The target is a glycerophosphodiester phosphodiesterase from Streptomyces scabiei: MRTVTAVAHRGAPYLHRENTLDSLRAGLGLGADAVEFDVRTTRDGVPVLLHDSTLDRLWKVERPLSALSAAELSGLTAGGVPTLADALLATGDSRVMVDLPGAVNRRAVRRVLDVVREHEAEERVYYSADPPTLLAVRAATSWLLYTTEAAEKVKQEDMSG

The starting design is a 63-residue minibinder: KKKQIFYLMAEFDEDADSEDREKAKELIEERAKELEKIIGLKAKVTYFKVDNGIIYAEIEFEE

Predicted starting complex, target first:
Amino acid sequence: MRTVTAVAHRGAPYLHRENTLDSLRAGLGLGADAVEFDVRTTRDGVPVLLHDSTLDRLWKVERPLSALSAAELSGLTAGGVPTLADALLATGDSRVMVDLPGAVNRRAVRRVLDVVREHEAEERVYYSADPPTLLAVRAATSWLLYTTEAAEKVKQEDMSG
Amino acid sequence: KKKQIFYLMAEFDEDADSEDREKAKELIEERAKELEKIIGLKAKVTYFKVDNGIIYAEIEFEE
Repeated sequence: MRTVTAVAHRGAPYLHRENTLDSLRAGLGLGADAVEFDVRTTRDGVPVLLHDSTLDRLWKVERPLSALSAAELSGLTAGGVPTLADALLATGDSRVMVDLPGAVNRRAVRRVLDVVREHEAEERVYYSADPPTLLAVRAATSWLLYTTEAAEKVKQEDMSG
Repeated sequence: KKKQIFYLMAEFDEDADSEDREKAKELIEERAKELEKIIGLKAKVTYFKVDNGIIYAEIEFEE
């Protein structure tokens, strides 16, 4: 049974807002072995947890993340959007899957890798990204663990509700 | 209410073959059943993917 890893996508969105610390903790509490979360970077280079390029869907803030500093983001969301550092601390020694959505950005990749290294989390972080971004991660480090890549998934859609 | 998604991943050596894939599917289904009991919702497998000795499924739970 230890050969099957259960990864809770964005934590537990069924129970809490996706990509929040409460969601990550609840995801582990649902029996997951690891949690997955999405990381994007603020205007001033701080990695934070967010899947969309804008804060509209989850936080009702009609702004792109790339236009906000971390301080502005905190003010607009009442500190509800975690940093990557917050997420690494909140998940303890658990494995995490870090998804890097969007286009390749070597500076953003470097910032993410620096935070992971500063928290000594290199051996428990797994990266998932589109192939161009994943190549940038591999180019920036020779010693980080990689487990999988995710090209954009092709789902067999049913739209019946 | 939102959906809950899990990725269930089985890791095999580089030599994964068709027998390993069938075994991985069985193990993934067993793990999904365990999660059904904890979550209290039925699991629906949405797809499988095989990548570099990793076989995984996306499992969706919804009310």

The site centres on a target strand running from Thr5 to His9. The binder's first strand pairs with it through backbone hydrogen bonds, while the binder's helix lies against target Val4, Leu30, Gly31 and Asp33. Just beyond the target strand is a loop carrying Gly11, Ala12 and Tyr14.

All structures and binding effects here are computed rather than measured, so they may be mistaken. Mutations are always in the binder, and each variant is compared with the parent sequence, the best design up to that point.

I5Q+F6H+Y7R changes the middle of the pairing strand. Binder Ile5 and Tyr7 bond to the backbone of target His9 and Val7, and Phe6 sits among target Ala6, Val7, Ala8, Leu30 and Ala32. With these mutations, the binder is predicted to bind far less strongly. The pose shifts, those backbone bonds disappear, and His6 retains only target Ala8. A polar ring probably suits this hydrophobic patch poorly, though any of the mutations could contribute.

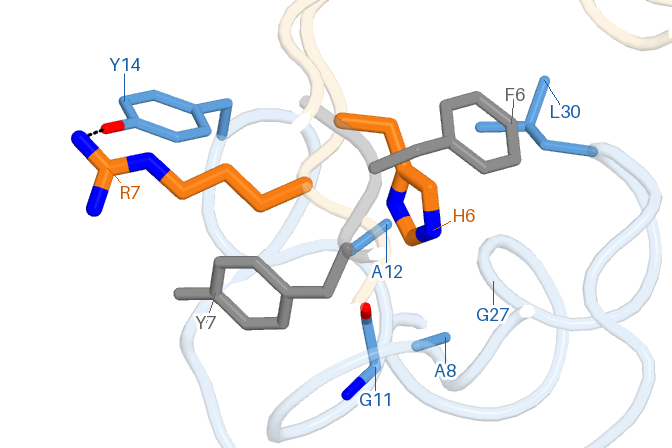
F6H and Y7R near target Ala8, Tyr14 and Leu30, with the old binder laid onto the new pose, old side chains gray, new ones orange and target residues blue. Only one of the repeated predictions is pictured each time, with dashes for its possible hydrogen bonds; a bond that most other predictions lack is treated as absent in the text.

In K1A+Q4S+K49L, the main contact at stake belongs to binder Gln4, which hydrogen-bonds to the backbone of target Gly11 and rests against Ala12 and Leu30. Binder Lys1 has no steady partner, and Lys49 grazes target Ala150 and Ala151. Predicted binding after the change is much weaker. Ser4 bonds to the backbone of target Tyr14 instead, and Leu49 gains a backbone bond with target Glu152. Serine may be too short to reach Gly11.

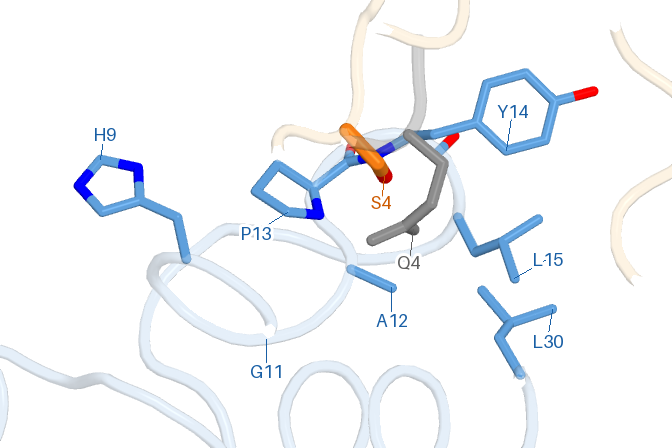
Q4S beside target Gly11, Ala12, Tyr14 and Leu30.

Q4N+I38R shortens the same glutamine and replaces binder Ile38, a helix residue touching target Leu30. My read of the prediction is probably a large loss in affinity. In a shifted pose, Asn4 also bonds to target Tyr14 in place of Gly11, while Arg38 bonds to the backbone of target Gly29 and Leu30. Keeping the amide may not be enough without glutamine's reach, although the arginine could share the blame.

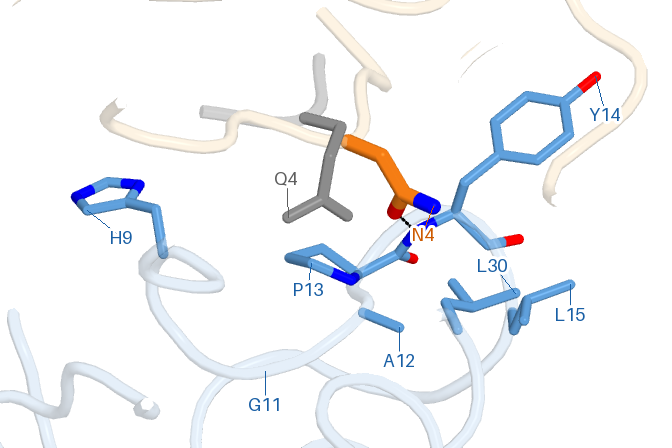
Q4N with target Gly11, Ala12 and Tyr14.

Q4I+L27M removes the amide that bonds to target Gly11 and changes binder Leu27, which brushes target Thr3 and Val4. Edited this way, the binder is expected to bind much less strongly. Met27 settles against target Arg2, Thr3 and Val4, and Ile4 touches Leu30, but the binder moves and loses contacts elsewhere with target His9, Tyr14 and Leu30. Hydrophobic contact seems a poor substitute for the Gln4 hydrogen bond.

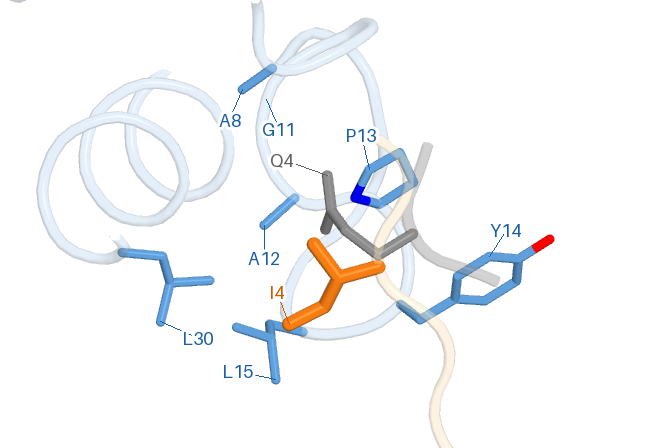
Q4I among target Gly11, Ala12 and Leu30.

Y7L+E63S replaces binder Tyr7, which both leans on and hydrogen-bonds to target His9, and Glu63, which skims target Tyr14. Modelled binding afterwards is about the same, and the parent sequence stays. Leu7 trades target His9 for Ala151 but keeps its backbone bond to Val7, while Ser63 rests on target Tyr14. This suggests that the backbone at position 7 matters more than the ring.

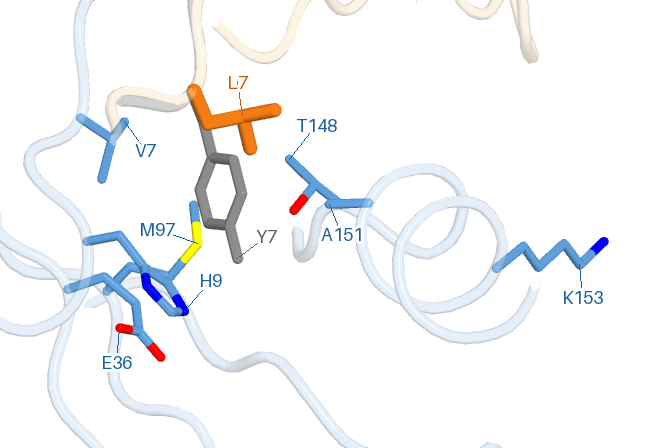
Y7L near target Val7, His9, Met97 and Ala151.

Y47S+Y56F alters the binder's second and third strands, where Tyr47 lies against target Lys153 and Tyr56 has no steady contact. The prediction reads as a probable gain in affinity, and this variant becomes the parent sequence. Ser47 lets go of the target, Phe56 meets target Tyr146, and binder Tyr7 picks up target Met97. Losing a hydroxyl may help ring 56 pack, but neither mutation is tested alone.

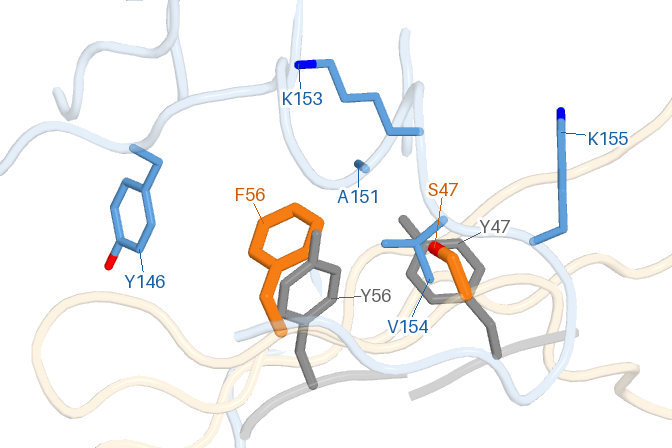
Y47S and Y56F with target Tyr146 and Lys153.

I28R+K49R changes binder Ile28, which touches target Val4, and Lys49, which just reaches target Ala151. If the binder takes both arginines, it is predicted to bind less strongly. Arg28 still touches Val4 and Arg49 meets target Lys153, but binder Phe6 loses target Ala6 and binder Met9 loses target Thr5. A charge beside the nonpolar Val4 may unsettle the neighbouring strand, though the effect of Arg49 cannot be separated.

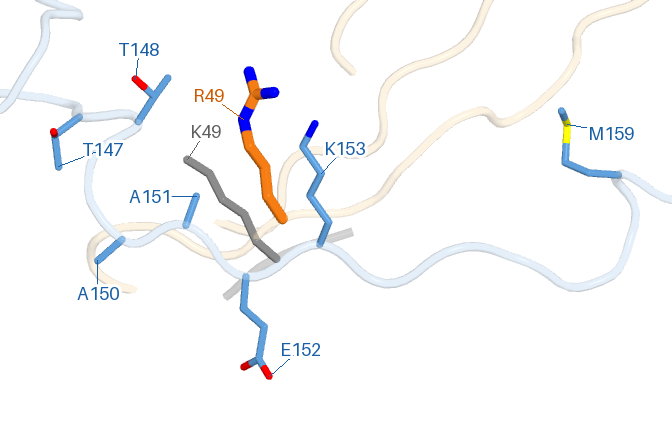
K49R near target Ala151, Glu152 and Lys153.

Y7T+L27P+I59V replaces the tyrosine now lying against target Val7, His9 and Met97. Binder Leu27 only grazes target Val4, and Ile59 has no steady contact. Computed binding after these mutations is essentially unchanged, so they are not kept. The pose shifts, Thr7 holds just the backbone bond to Val7, and Pro27 still grazes Val4. Threonine suits strands, which may help; the contacts do not explain why a helix proline is tolerated.

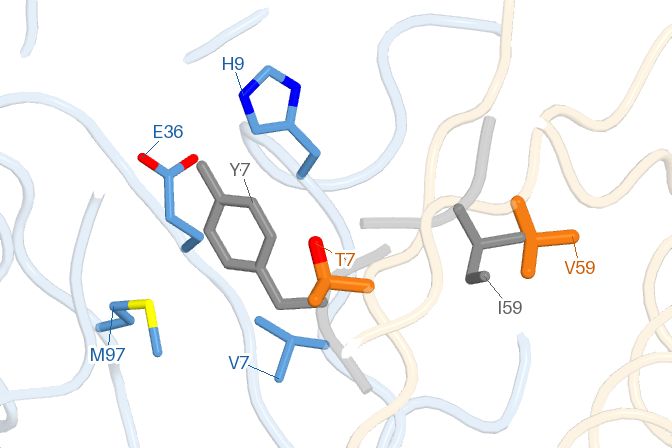
Y7T and I59V, with target Val7, His9 and Met97.

R31L+E34R+D51S involves binder Arg31, which touches target Val4, bonds to the Gly31 backbone and forms a salt bridge with Asp33. Binder Glu34 and Asp51 have no steady partners. Here I read the prediction as a probable steep drop in affinity. The variant cannot be placed on the target with confidence, so there are no new contacts to interpret. Loss of the arginine's polar interactions is a plausible cause.

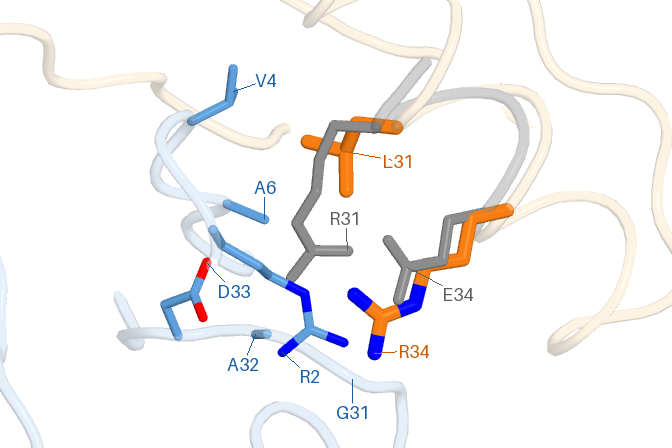
R31L and E34R laid onto the earlier design's pose, near target Val4, Gly31 and Asp33.

F6L+R31K+E34S changes the same helix positions, along with binder Phe6 in the patch around target Ala8 and Leu30. So mutated, the binder is expected to hold far less tightly. Lys31 keeps target Val4 and the Asp33 salt bridge but loses Gly31, and Leu6 reaches only Ala8. The pose shifts, and hydrogen bonds to target His9 vanish. Both the ring's bulk and arginine's extra hydrogen-bonding capacity may matter, even though these two swaps look conservative.

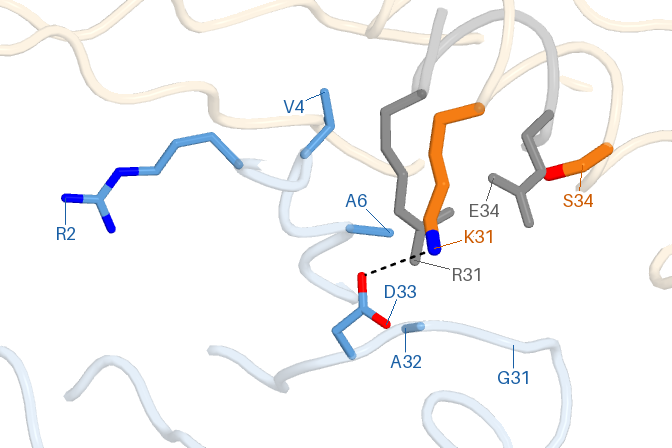
R31K and E34S beside target Val4, Gly31 and Asp33.

A57V enlarges a residue in the binder's third strand that has no steady target contact. Predicted binding after A57V is about the same. Val57 brushes target Met159 in a shifted pose, while binder Phe6 and Met9 lose some contact with the target strand. Those small losses apparently cost little, which cautions against blaming similar ones for the I28R+K49R result.

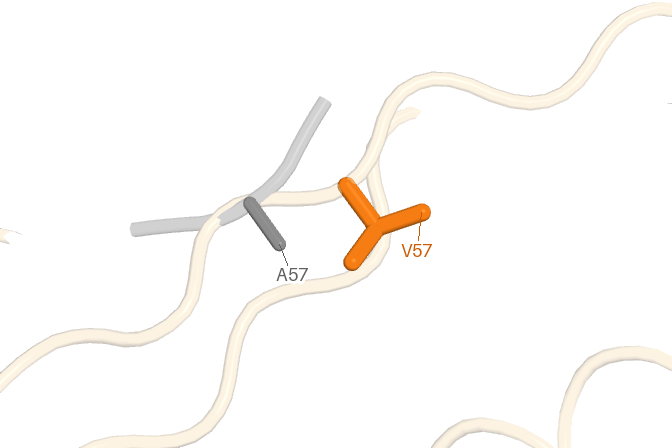
A57V, with no target residue close enough to draw.

F61M changes another third-strand residue without a steady target partner. My reading of the computation is probably no real difference in affinity. Met61 also stays out of contact. As the pose shifts, binder Arg31 gains a bond to the backbone of target Val4, and Phe6 loses target Ala6 and Val7. Position 61 probably contributes little directly to the interface.

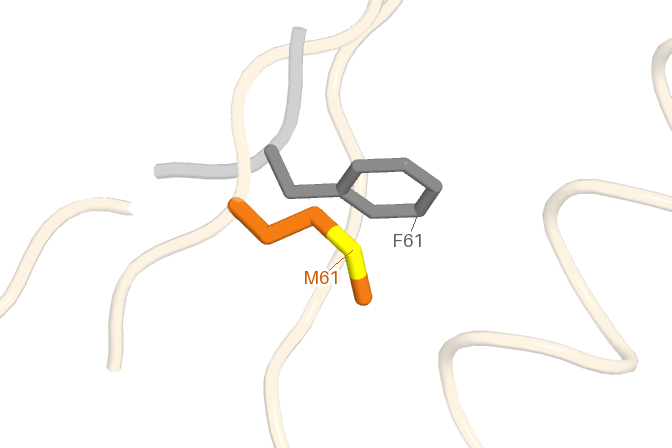
F61M, with no target residue within drawing range.

Y7T+D20E removes the ring touching target Val7, His9 and Met97, and lengthens binder Asp20, a helix residue with no steady contact. With this pair, the binder is predicted to bind about as strongly as before. Thr7 keeps the backbone bond to Val7, and Glu20 finds no partner. Again, strand pairing seems to be the main job of position 7.

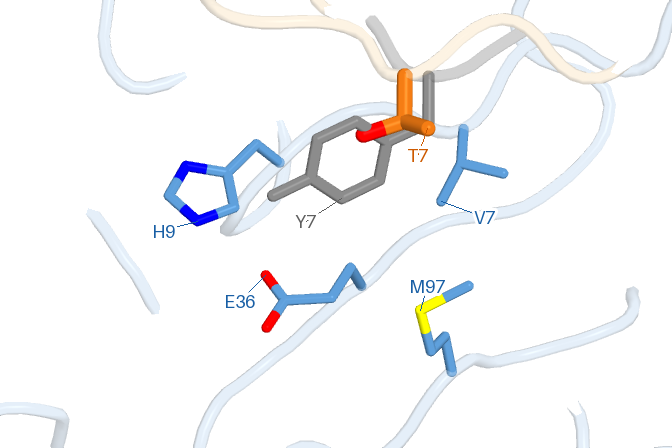
Y7T facing target Val7, His9 and Met97.

Q4N+I28V+E63S shortens binder Gln4, bonded to target Gly11; Ile28, against target Val4; and Glu63, which in this parent sequence touches and hydrogen-bonds to target Tyr14. Modelled binding afterwards is far weaker. The pose moves, and Asn4 again bonds to the Tyr14 backbone instead of Gly11. Val28 keeps Val4, while Ser63 loses contact. The recurring pattern points to position 4, although it is never mutated alone.

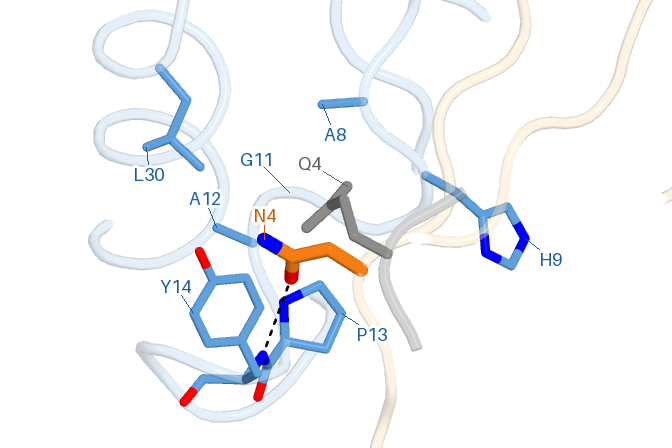
Q4N near target Gly11, Ala12 and Tyr14.

D20E by itself lengthens binder Asp20, which has no steady partner. I take the prediction to mean probably no real change in affinity, and the parent sequence still carries only Y47S+Y56F. Glu20 makes no steady contact either, though the pose shifts and binder Tyr7 loses target Met97. Keeping the same charge outside the main interface presumably changes little.

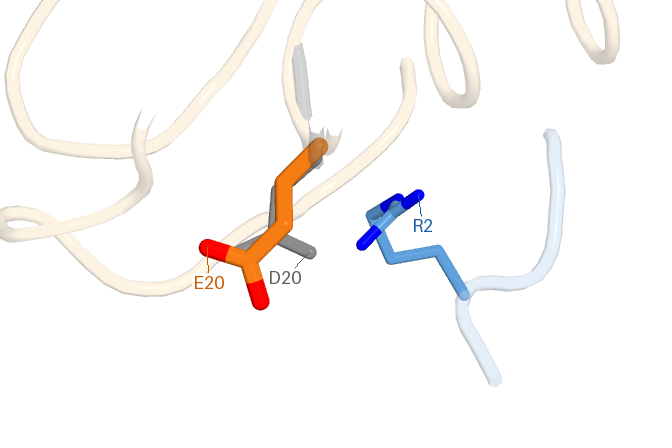
D20E and target Arg2, with the old binder laid onto the new pose.

M9I+D20E+K23E combines that mutation with changes to binder Lys23, also without a steady contact, and Met9, which pairs with the backbone of target Thr5 and touches Thr5 and Tyr146. Edited this way, the binder is predicted to bind more strongly, and all three mutations enter the parent sequence. In a shifted pose, Ile9 keeps the backbone bond, Glu23 forms a salt bridge with target Arg2, and Glu20 grazes that arginine. Binder Arg31 also bonds to the backbone of target Val4. Since D20E alone makes little difference, the gain may come from the new charge pair, isoleucine's preference for strands, or both.

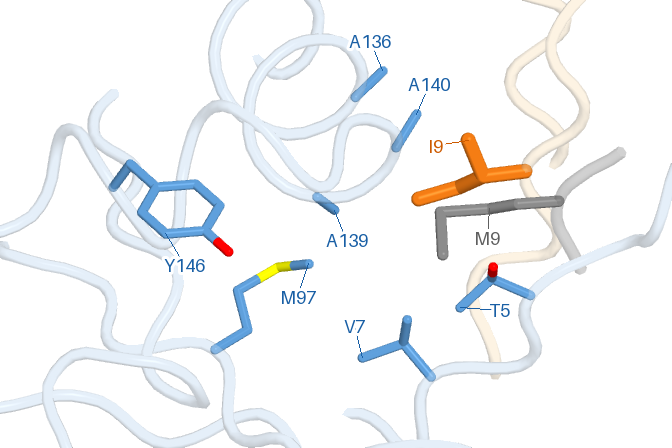
M9I with target Thr5, Val7, Met97 and Tyr146.

L8Y puts an aromatic ring where binder Leu8 lies against target Val4 and Ala6. Computed binding after L8Y is stronger, and the mutation is carried forward. Tyr8 has the same partners, but the pose adjusts: binder Leu27 meets target Val4, and binder Ile39 meets target Tyr14. Binder Gln4 and Ile38 leave target Leu30, and the Glu23 salt bridge disappears, so that bridge seems dispensable here. The larger ring may seat the binder better over these small nonpolar residues.

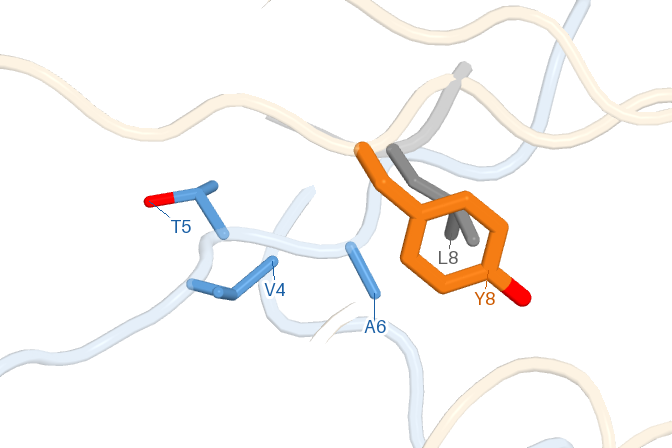
L8Y against target Val4, Thr5 and Ala6, with the old binder laid onto the new pose.

L41T+K49Q changes binder Leu41, a loop residue resting on target Tyr14, and Lys49, now without a steady contact. My read on this prediction is probably a large loss in affinity. The pose shifts, and both Thr41 and binder Gln4 lose Tyr14, although binder Glu63 gains it. Threonine may be too small and polar to cover that ring. Still, every variant that changes Lys49 fares worse, so a role for that position remains possible.

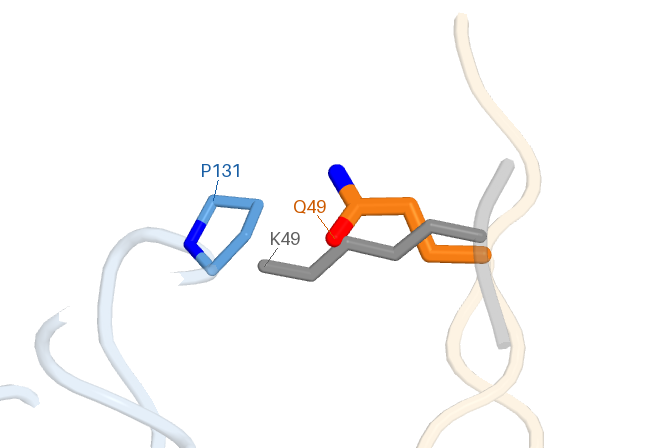
K49Q and target Pro131, with the old binder laid onto the new pose.

The best design overall carries L8Y+M9I+D20E+K23E+Y47S+Y56F. Its interface is modelled with confidence, and it is predicted to bind far better than the starting design.

Its sequence is: KKKQIFYYIAEFDEDADSEEREEAKELIEERAKELEKIIGLKAKVTSFKVDNGIIFAEIEFEE

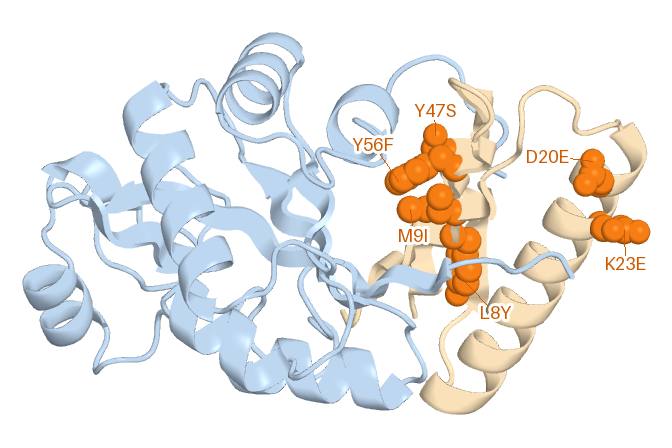
The whole final complex, with the target pale blue, the binder pale orange and side chains that differ from the start as orange spheres.

The predictions favor a binder whose first strand pairs with the target's, with binder positions 5, 7 and 9 bonding to the backbone of target His9, Val7 and Thr5. Along that strand they favor glutamine at 4 to reach target Gly11, phenylalanine at 6 to fill the patch around target Ala8 and Leu30, and tyrosine at 8 over target Val4 and Ala6. Only Tyr8 has its benefit isolated by a single mutation. Position 7 accepts tyrosine, leucine or threonine, each of which preserves the backbone bond.

Around the strand, the favored binder keeps Arg31 against target Gly31 and Asp33, Ile28 against target Val4, and Leu41 against target Tyr14. Ile9 with acidic residues at 20 and 23 is favored as a group, as is Ser47 with Phe56. On the evidence of combined mutations, the changes to avoid are shortening Gln4 or removing its amide, shrinking Phe6, replacing Arg31, and putting polar or charged side chains at 28 or 41. New contacts at the edges do not appear to make up for disturbing these positions.